Mutations in a minibinder directed at a beta/gamma crystallin domain

The target is a beta/gamma crystallin 'Greek key' domain-containing protein from Neobatrachia, a group of frogs; the sequence may represent a single domain. The site comprises an exposed strand, neighbouring aromatic and charged side chains, and the N-terminal segment.

Target: MMEFTKDLPHVFEKFRHHDIHSSDVLKGHWLFFEEPNYRGRQYYLRPGEYRRYSDWGGANSRVGSFKRVTDPQ

Starting binder (93 residues): SPGSSHLILLEVDKDKVREEGDVEKIVKEIKELVDKALEKAGEADAYIVIVKFYDKKGKLIYTLLPSDDKEEIKKNFPSFLRRNLERLLEESQ

Predicted complex (target, then binder):
């Protein structure tokens, strides 16, 4: 298990796990990006259960970076 | 469960961590949420719990707990969460 105190722009490089196939958003609103450094297609996730990547609108399971939505406008 | 990860995402408002009583209340609430999410999650190569701590200034801190074992997360996550909340409490004082 790993602990970080900074942003994670490179999800898979750090812990070398496979793609993200499912997610539970327990709190907050989030953006998933297909590529590292907040690049590529992005998907908006509200609190909820995402049993497969198609549940957040993705065509595949690639999530290279993600961040919390800090200012919902 | 071949080649897949399950991501559990949550946040904590740093401004709600003002005293030790807040730490225990947040740990209890979030432990319940994470335990339920892990129980409902399907088979995966890894389970990744991410907690973002934020304040009104937008400062963010991540806690990332990857494991291939749900029970290890259930066992260890509450103490990791408590440690990070106590660190935030100390920084605010």
């Amino acid at each position: 298990m790993m602990e970080f105190t900074k942003d994670l722009p490179h999800v898979f490089e750090k812990f070398r796990h496979h793609d993200i196939h499912s997610s539970d958003v327990l709190k907050g609103h989030w953006l998933f990006f297909e590529e590292p450094n907040y690049r590529g297609r992005q998907y908006y996730l509200r609190p909820g259960e995402y049993r497969r990547y198609s549940d957040w609108g993705g065509a595949n399971s690639r999530v290279g970076s993600f961040k919390r939505v800090t200012d919902p406008q | 469960s071949p080649g897949s990860s399950h991501l559990i995402l949550l946040e904590v408002d740093k401004d709600k961590v003002r005293e030790e009583g807040d730490v225990e209340k947040i740990v209890k609430e979030i432990k319940e949420l994470v335990d339920k999410a892990l129980e409902k999650a399907g088979e995966a190569d890894a389970y990744i719990v991410i907690v973002k701590f934020y304040d009104k200034k937008g400062k963010l801190i991540y806690t990332l707990l990857p494991s291939d074992d749900k029970e290890e997360i259930k066992k260890n996550f509450p103490s990791f969460l408590r440690r990070n909340l106590e660190r935030l409490l100390e920084e605010s004082q």

Nothing here was tested in an assay: all structures and effects on binding are a model's predictions.

Initially, the binder's first strand pairs with target S22 to K27, while its second and third strands and two helices supply further contacts. Each round mutates the current lead, beginning with this design, and is compared with it.

1. With S4->T, L9->K and L33->F, the modelled interface deteriorates sharply. No reliable pose emerges. Binder S4 lay against target H21 and helical L33 only grazed the site, whereas L9 packed among target V25, W30, F32 and F66. Burying a lysine in that hydrophobic patch is the likeliest cost, although it is not tested alone.

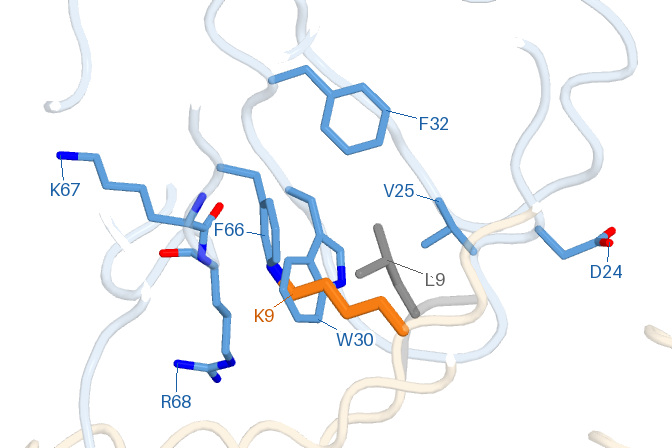
L9->K overlaid on the earlier pose near target V25, W30, F32 and F66, with the old side chain gray, the new one orange and target residues blue. Each close-up shows one of several predicted models, with close polar atoms joined by dashes; the text follows the consensus of the predictions, so the two can differ.

2. E11->D, I48->Y and Y62->D give a better predicted binder, which becomes the current lead. The shorter D11 keeps the salt bridge to target R68 and meets W30. On the second strand, Y48 packs against and hydrogen-bonds to target H17, where isoleucine only brushed F15. D62 gives up the tyrosine's packing on target D7 and L8. The pose shifts, and credit cannot be divided among the mutations.

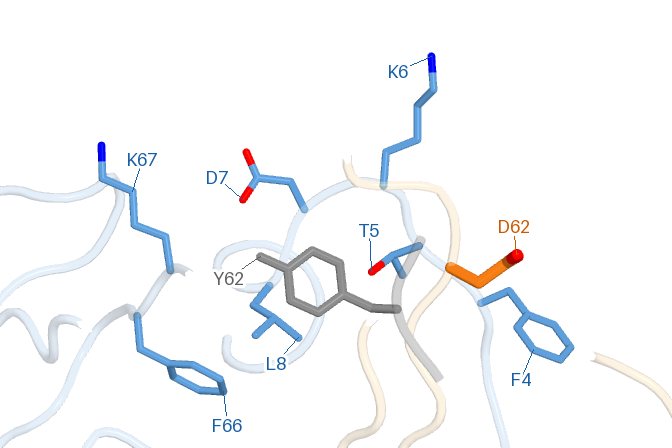
Y62->D beside target T5, D7 and L8.

3. The combination H6->S, L33->I and D62->Y is a much poorer predicted binder. Serine loses the histidine's hydrogen bonds to target S22 and its packing on S23. The binder docks differently, with Y62 at target I20 and H21 and I33 at M2. Since the starting design accommodated Y62, the loss of H6 is the stronger suspect.

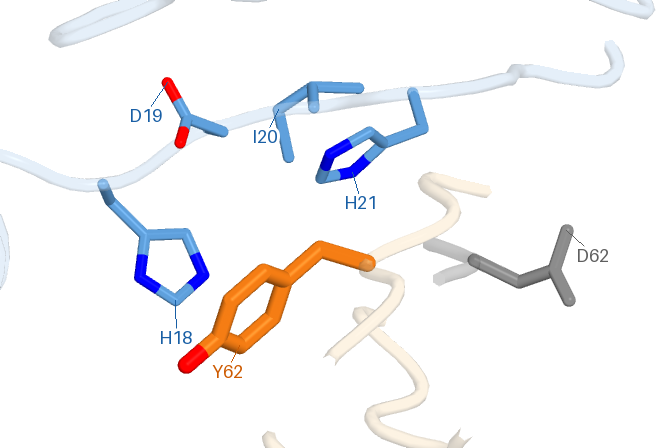
D62->Y near target I20 and H21, with the old binder overlaid on the new pose.

4. After S4->L, K52->M and K59->R, the modelled interface is far worse. The complex has no dependable arrangement. Binder S4 had rested on target H21 and K52 on L8 and W30, while K59 had no consistent partner. These contacts do not identify the cause.

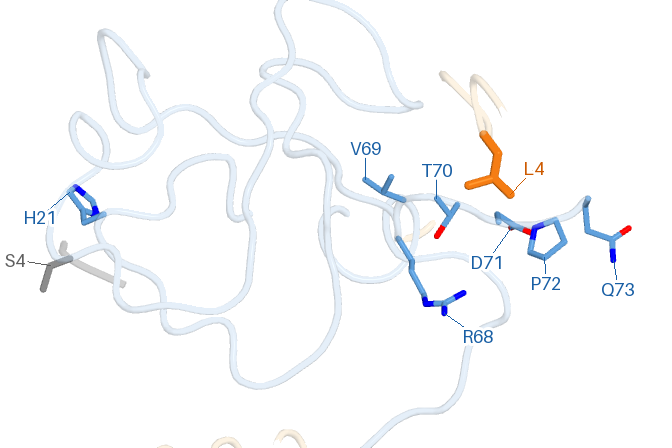
S4->L overlaid on the earlier pose near target H21.

5. L10->I with V34->A makes a poorer predicted binder. I10 packs on target L26 and K27 as leucine did, and helical position 34 still only skims L26. Binder S5 loses backbone hydrogen bonds to target H21 and S22, while L9 gains one to K27. Altered packing between the binder's strand and helix may be responsible.

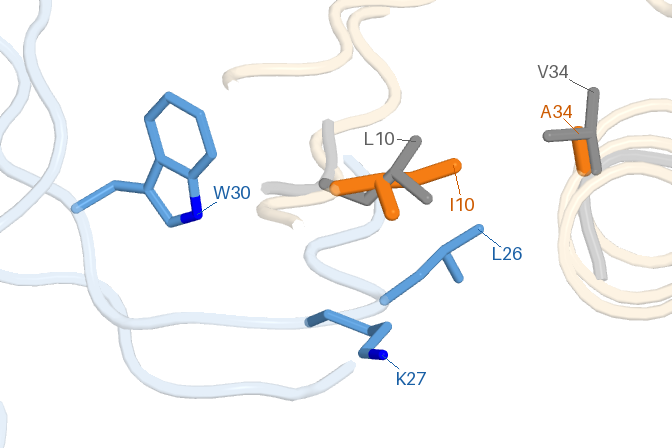
L10->I and V34->A beside target L26 and K27.

6. The modelled interface deteriorates greatly on introducing D11->R and K59->H. R11 packs on target K27, G28, W30 and R68, but replaces the salt bridge to R68 with two positive charges close together. Position 59 stays out of steady contact, so repulsion probably outweighs the added packing.

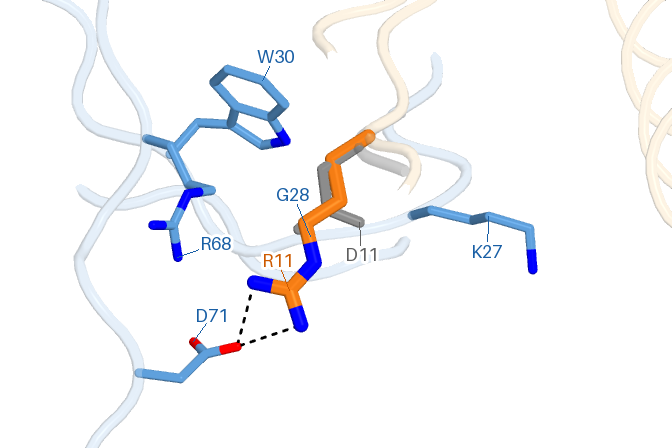
D11->R among target K27, G28, W30 and R68.

7. A37->Y and L60->Y leave predicted binding about the same, and the current lead stands. From the helix, Y37 retains alanine's contacts with target D24 and L26 and also reaches E49. Y60 loses a faint contact with target K6. This edge evidently has room for a ring, with no clear benefit.

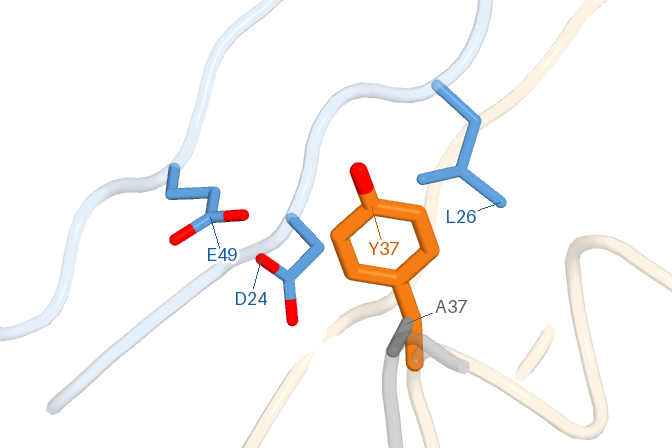
A37->Y against target D24, L26 and E49.

8. D62->N and T63->V, on the third strand, produce no appreciable change in the modelled interface. N62 hydrogen-bonds to the backbone of target F4 and K6 and packs on L8, while V63 gives up threonine's contact with L8. The charge at binder position 62 appears dispensable. Neither mutation is kept.

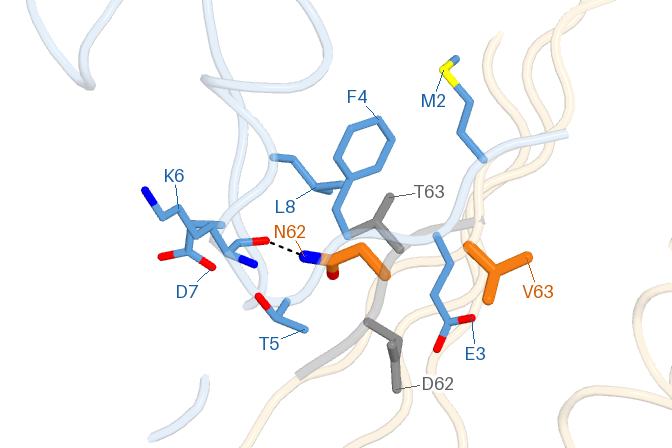
D62->N and T63->V along target M2 to L8.

9. A far poorer predicted binder results from K40->S, I50->K and L65->A. S40 loses the salt bridge to target E49, K50 abandons isoleucine's packing on L8 and F66, and A65 no longer reaches V11. The pose shifts. Removing an ion pair and two hydrophobic contacts together plausibly explains the decline.

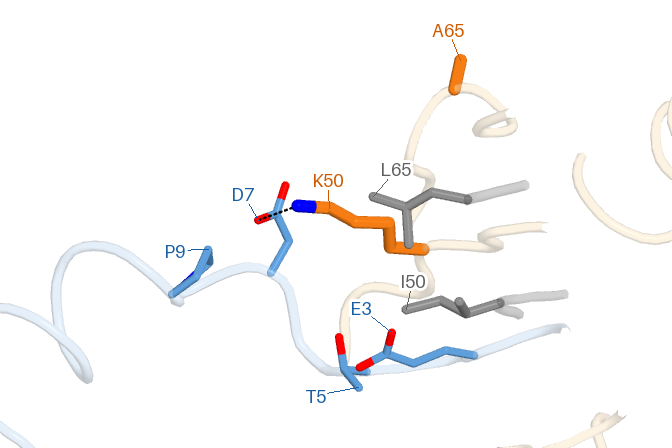
I50->K and L65->A near target E3, T5, D7 and P9, with the old binder overlaid on the new pose.

10. Under S4->D, D11->M and D62->K, the modelled interface deteriorates severely. The binder cannot be placed with confidence. Methionine cannot reproduce D11's salt bridge to target R68, but the new acid near target H21 and the charge reversal near T5 may matter as much.

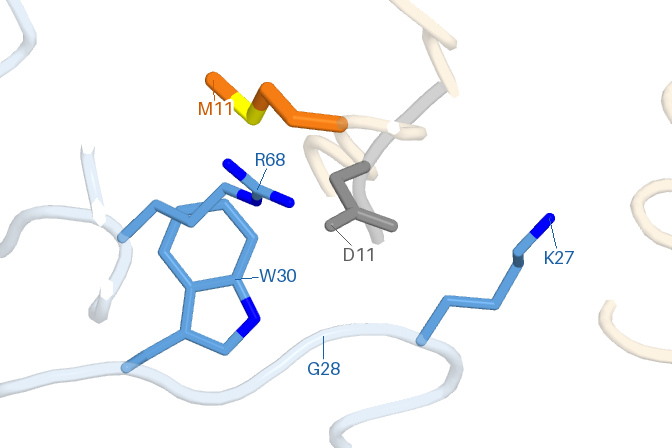
D11->M overlaid on the earlier pose near target W30 and R68.

11. The modelled interface improves with K52->E and I61->V, and this variant becomes the current lead. K52 packed on target L8 and W30; E52 keeps W30 and forms a salt bridge with R68. V61 only grazes target K6. Exchanging a positive charge for a negative one beside the arginine is the probable source of the gain, though the mutations are not separated.

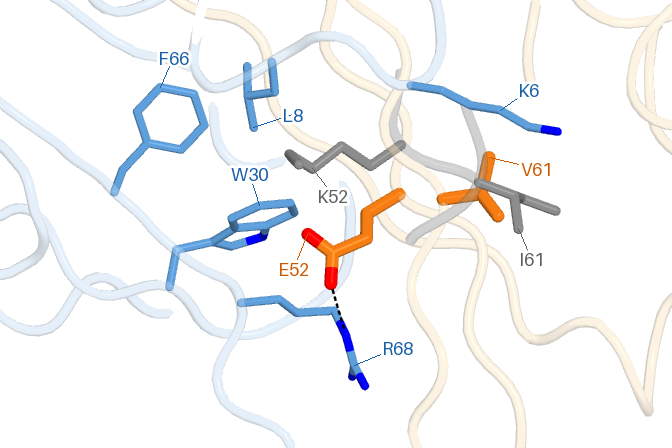
K52->E and I61->V with target K6, L8, W30 and R68.

12. Y54->F, P66->S and E86->K yield a comparable predicted binder and are not retained. F54 packs on target R68 as tyrosine did, suggesting that the hydroxyl is unnecessary. Binder position 66 remains marginal to the site, and helical position 86 has no steady partner.

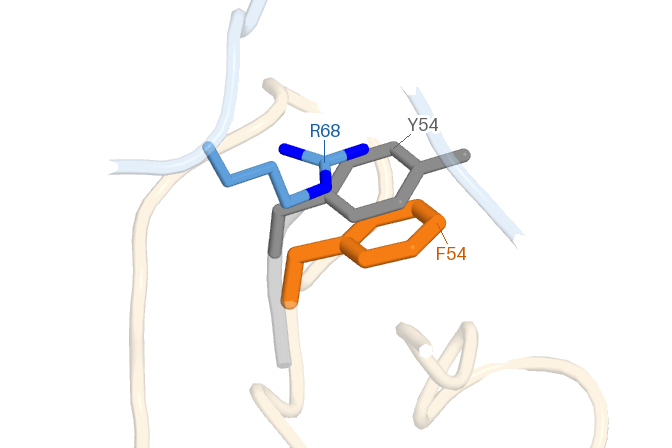
Y54->F beside target R68.

13. I8->F, L9->W and L65->D make a markedly poorer predicted binder. No credible pose remains. Binder I8 had packed on target L26 and L9 on V25, W30, F32 and F66, while L65 scarcely met E3 and F4. Two bulky rings may crowd the paired strand, and the aspartate could also disturb the binder's own fold.

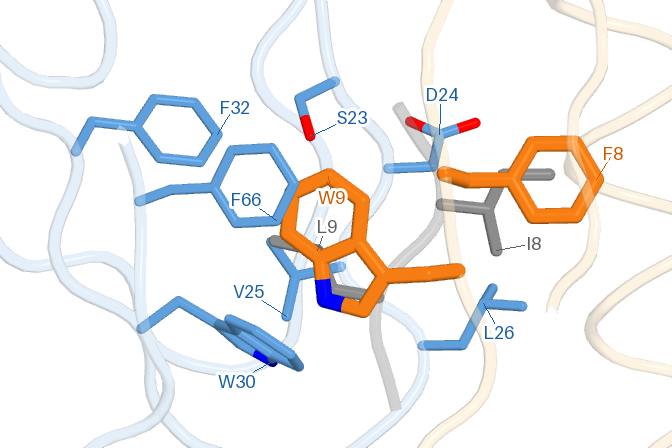
L9->W and I8->F near target V25, L26, W30, F32 and F66.

14. With E52->A and L64->F, the modelled interface again deteriorates steeply. The docking becomes uncertain. Alanine can supply neither the salt bridge to target R68 nor glutamate's reach to W30. Binder L64 had no steady contact, but a ring there could alter internal packing, so position 52 may not bear all the blame.

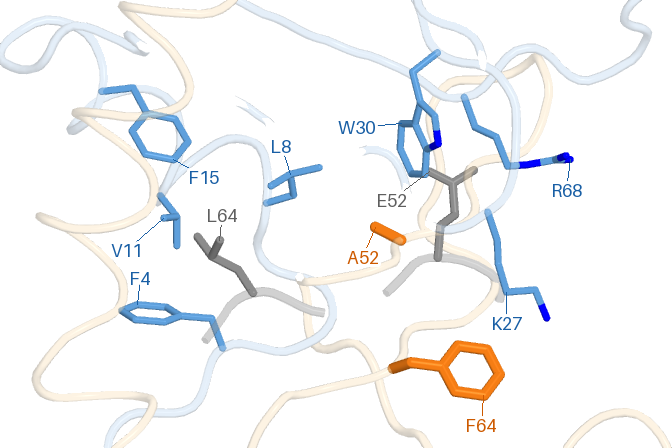
L64->F and E52->A overlaid on the earlier pose near target F4, F15, W30 and R68.

15. Predicted binding holds roughly level after P66->S and N84->D, and the current lead stays. Position 66 trades a light contact with target F4 for one with M2, and position 84 remains without a steady partner. A pose shift rearranges binder S5's hydrogen bonds with target D19 to S22, to no net advantage.

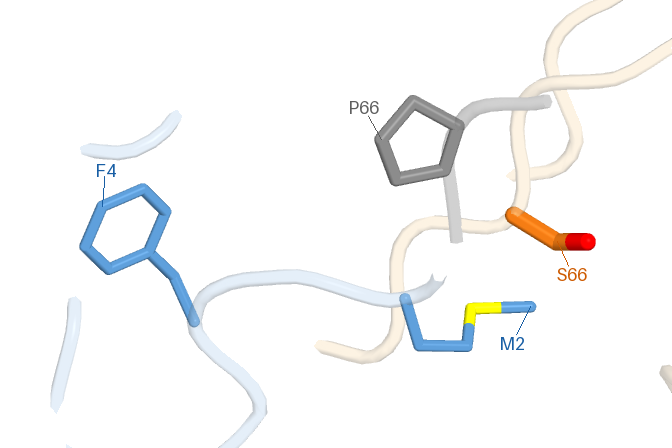
P66->S near target M2 and F4.

16. D11->S, E52->D and D62->A give an equivalent predicted binder and are set aside. S11 loses its salt bridge to target R68, but D52 preserves the other bridge and the packing on W30. A62 packs on target F4, and binder E29 gains an ion pair with target K27. One acid beside R68 may therefore suffice.

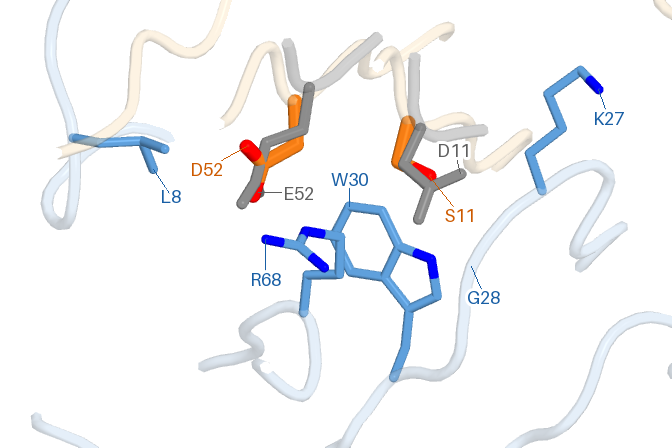
D11->S and E52->D around target K27, W30 and R68.

17. The modelled interface deteriorates with L7->H, P66->F and R83->H. H7 keeps the strand's backbone bonds and its contact with target F66, and gains H17 and I20, but loses F32. Binder F66 packs on target M2, while H83 has no steady contact. As the pose shifts, binder L9 leaves target F66 and Y48 leaves F15. A polar ring probably suits this hydrophobic patch less well than leucine.

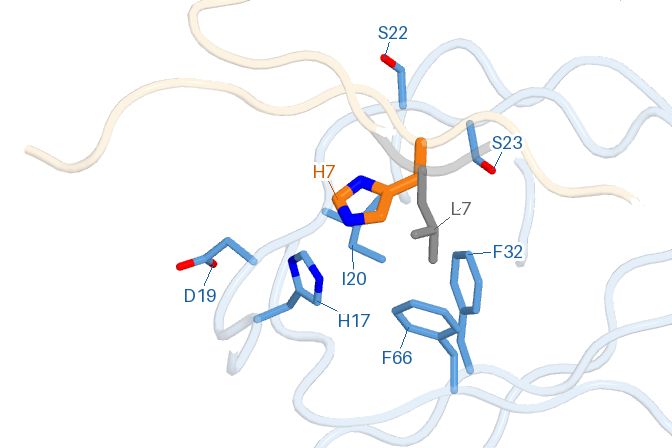
L7->H among target H17, I20, F32 and F66.

18. D11->E, V34->L and T63->L leave the modelled interface about as good as before, and are not adopted. E11 keeps the salt bridge to target R68, so either acid fits. L34 now packs on target L26 and L63 on F4, without evident gain.

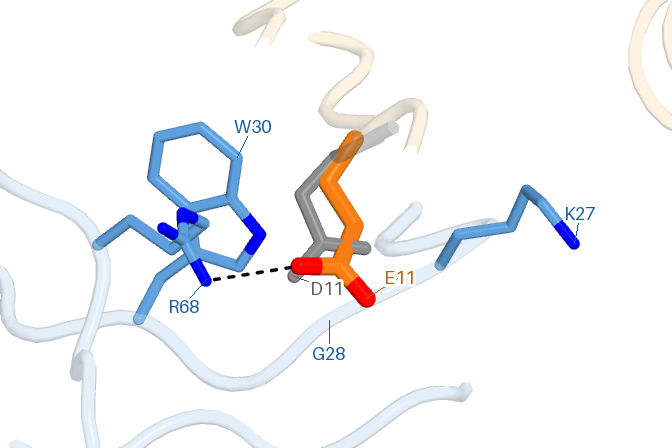
D11->E near target K27, G28 and R68.

19. Y54->F, L60->F and N76->Y make a similar predicted binder, leaving the current lead in place. F54 again packs on target R68. F60 just reaches target K6, and Y76 loses a slight contact with M1, consistent with both positions being peripheral.

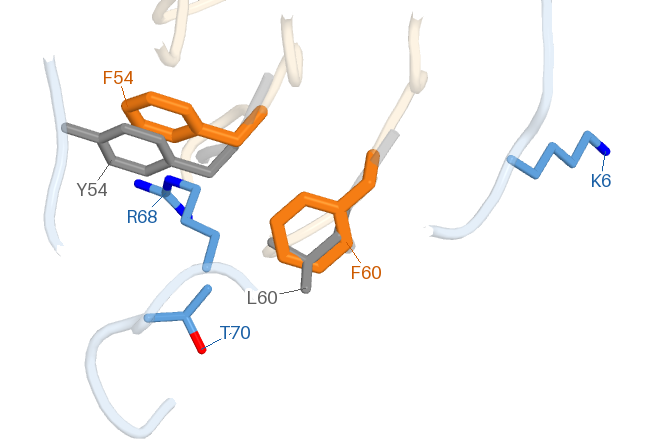
Y54->F and L60->F with target K6 and R68.

The best design is the round 11 variant, a better predicted binder than the start, with a confidently modelled interface. It carries E11->D, I48->Y, K52->E, I61->V and Y62->D.

Final binder: SPGSSHLILLDVDKDKVREEGDVEKIVKEIKELVDKALEKAGEADAYYVIVEFYDKKGKLVDTLLPSDDKEEIKKNFPSFLRRNLERLLEESQ

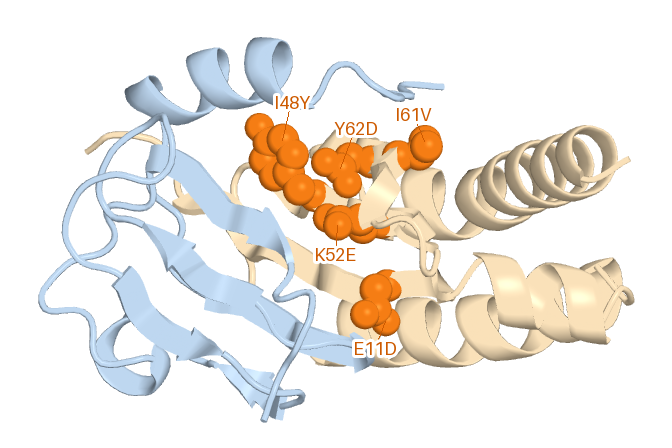
The final complex, with the target pale blue, the binder pale orange and side chains that differ from the start as orange spheres.

The predictions favor a binder whose residues 5 to 11 pair by backbone hydrogen bonds along target D19 to K27. Binder L7, L9 and I50 should present medium-sized aliphatic side chains to the patch formed by target V25, W30, F32 and F66. Beside target R68, the preference is for glutamate or aspartate at binder position 52, an acid or serine at 11, and tyrosine or phenylalanine at 54. The best design also keeps binder H6 on target S22 and D24, K40 paired with target E49, and Y48 against target F15. Binder positions 37, 60 and 63 appear tolerant, and 62 accepts aspartate, asparagine or alanine.

The predictions disfavor arginine at binder position 11, lysine at 9 or 50, histidine at 7, bulky rings at 8 and 9, and methionine or alanine at 52. Every variant replacing binder S4 also lacks a reliable pose. Because mutations always come in groups, each of these preferences is an inference.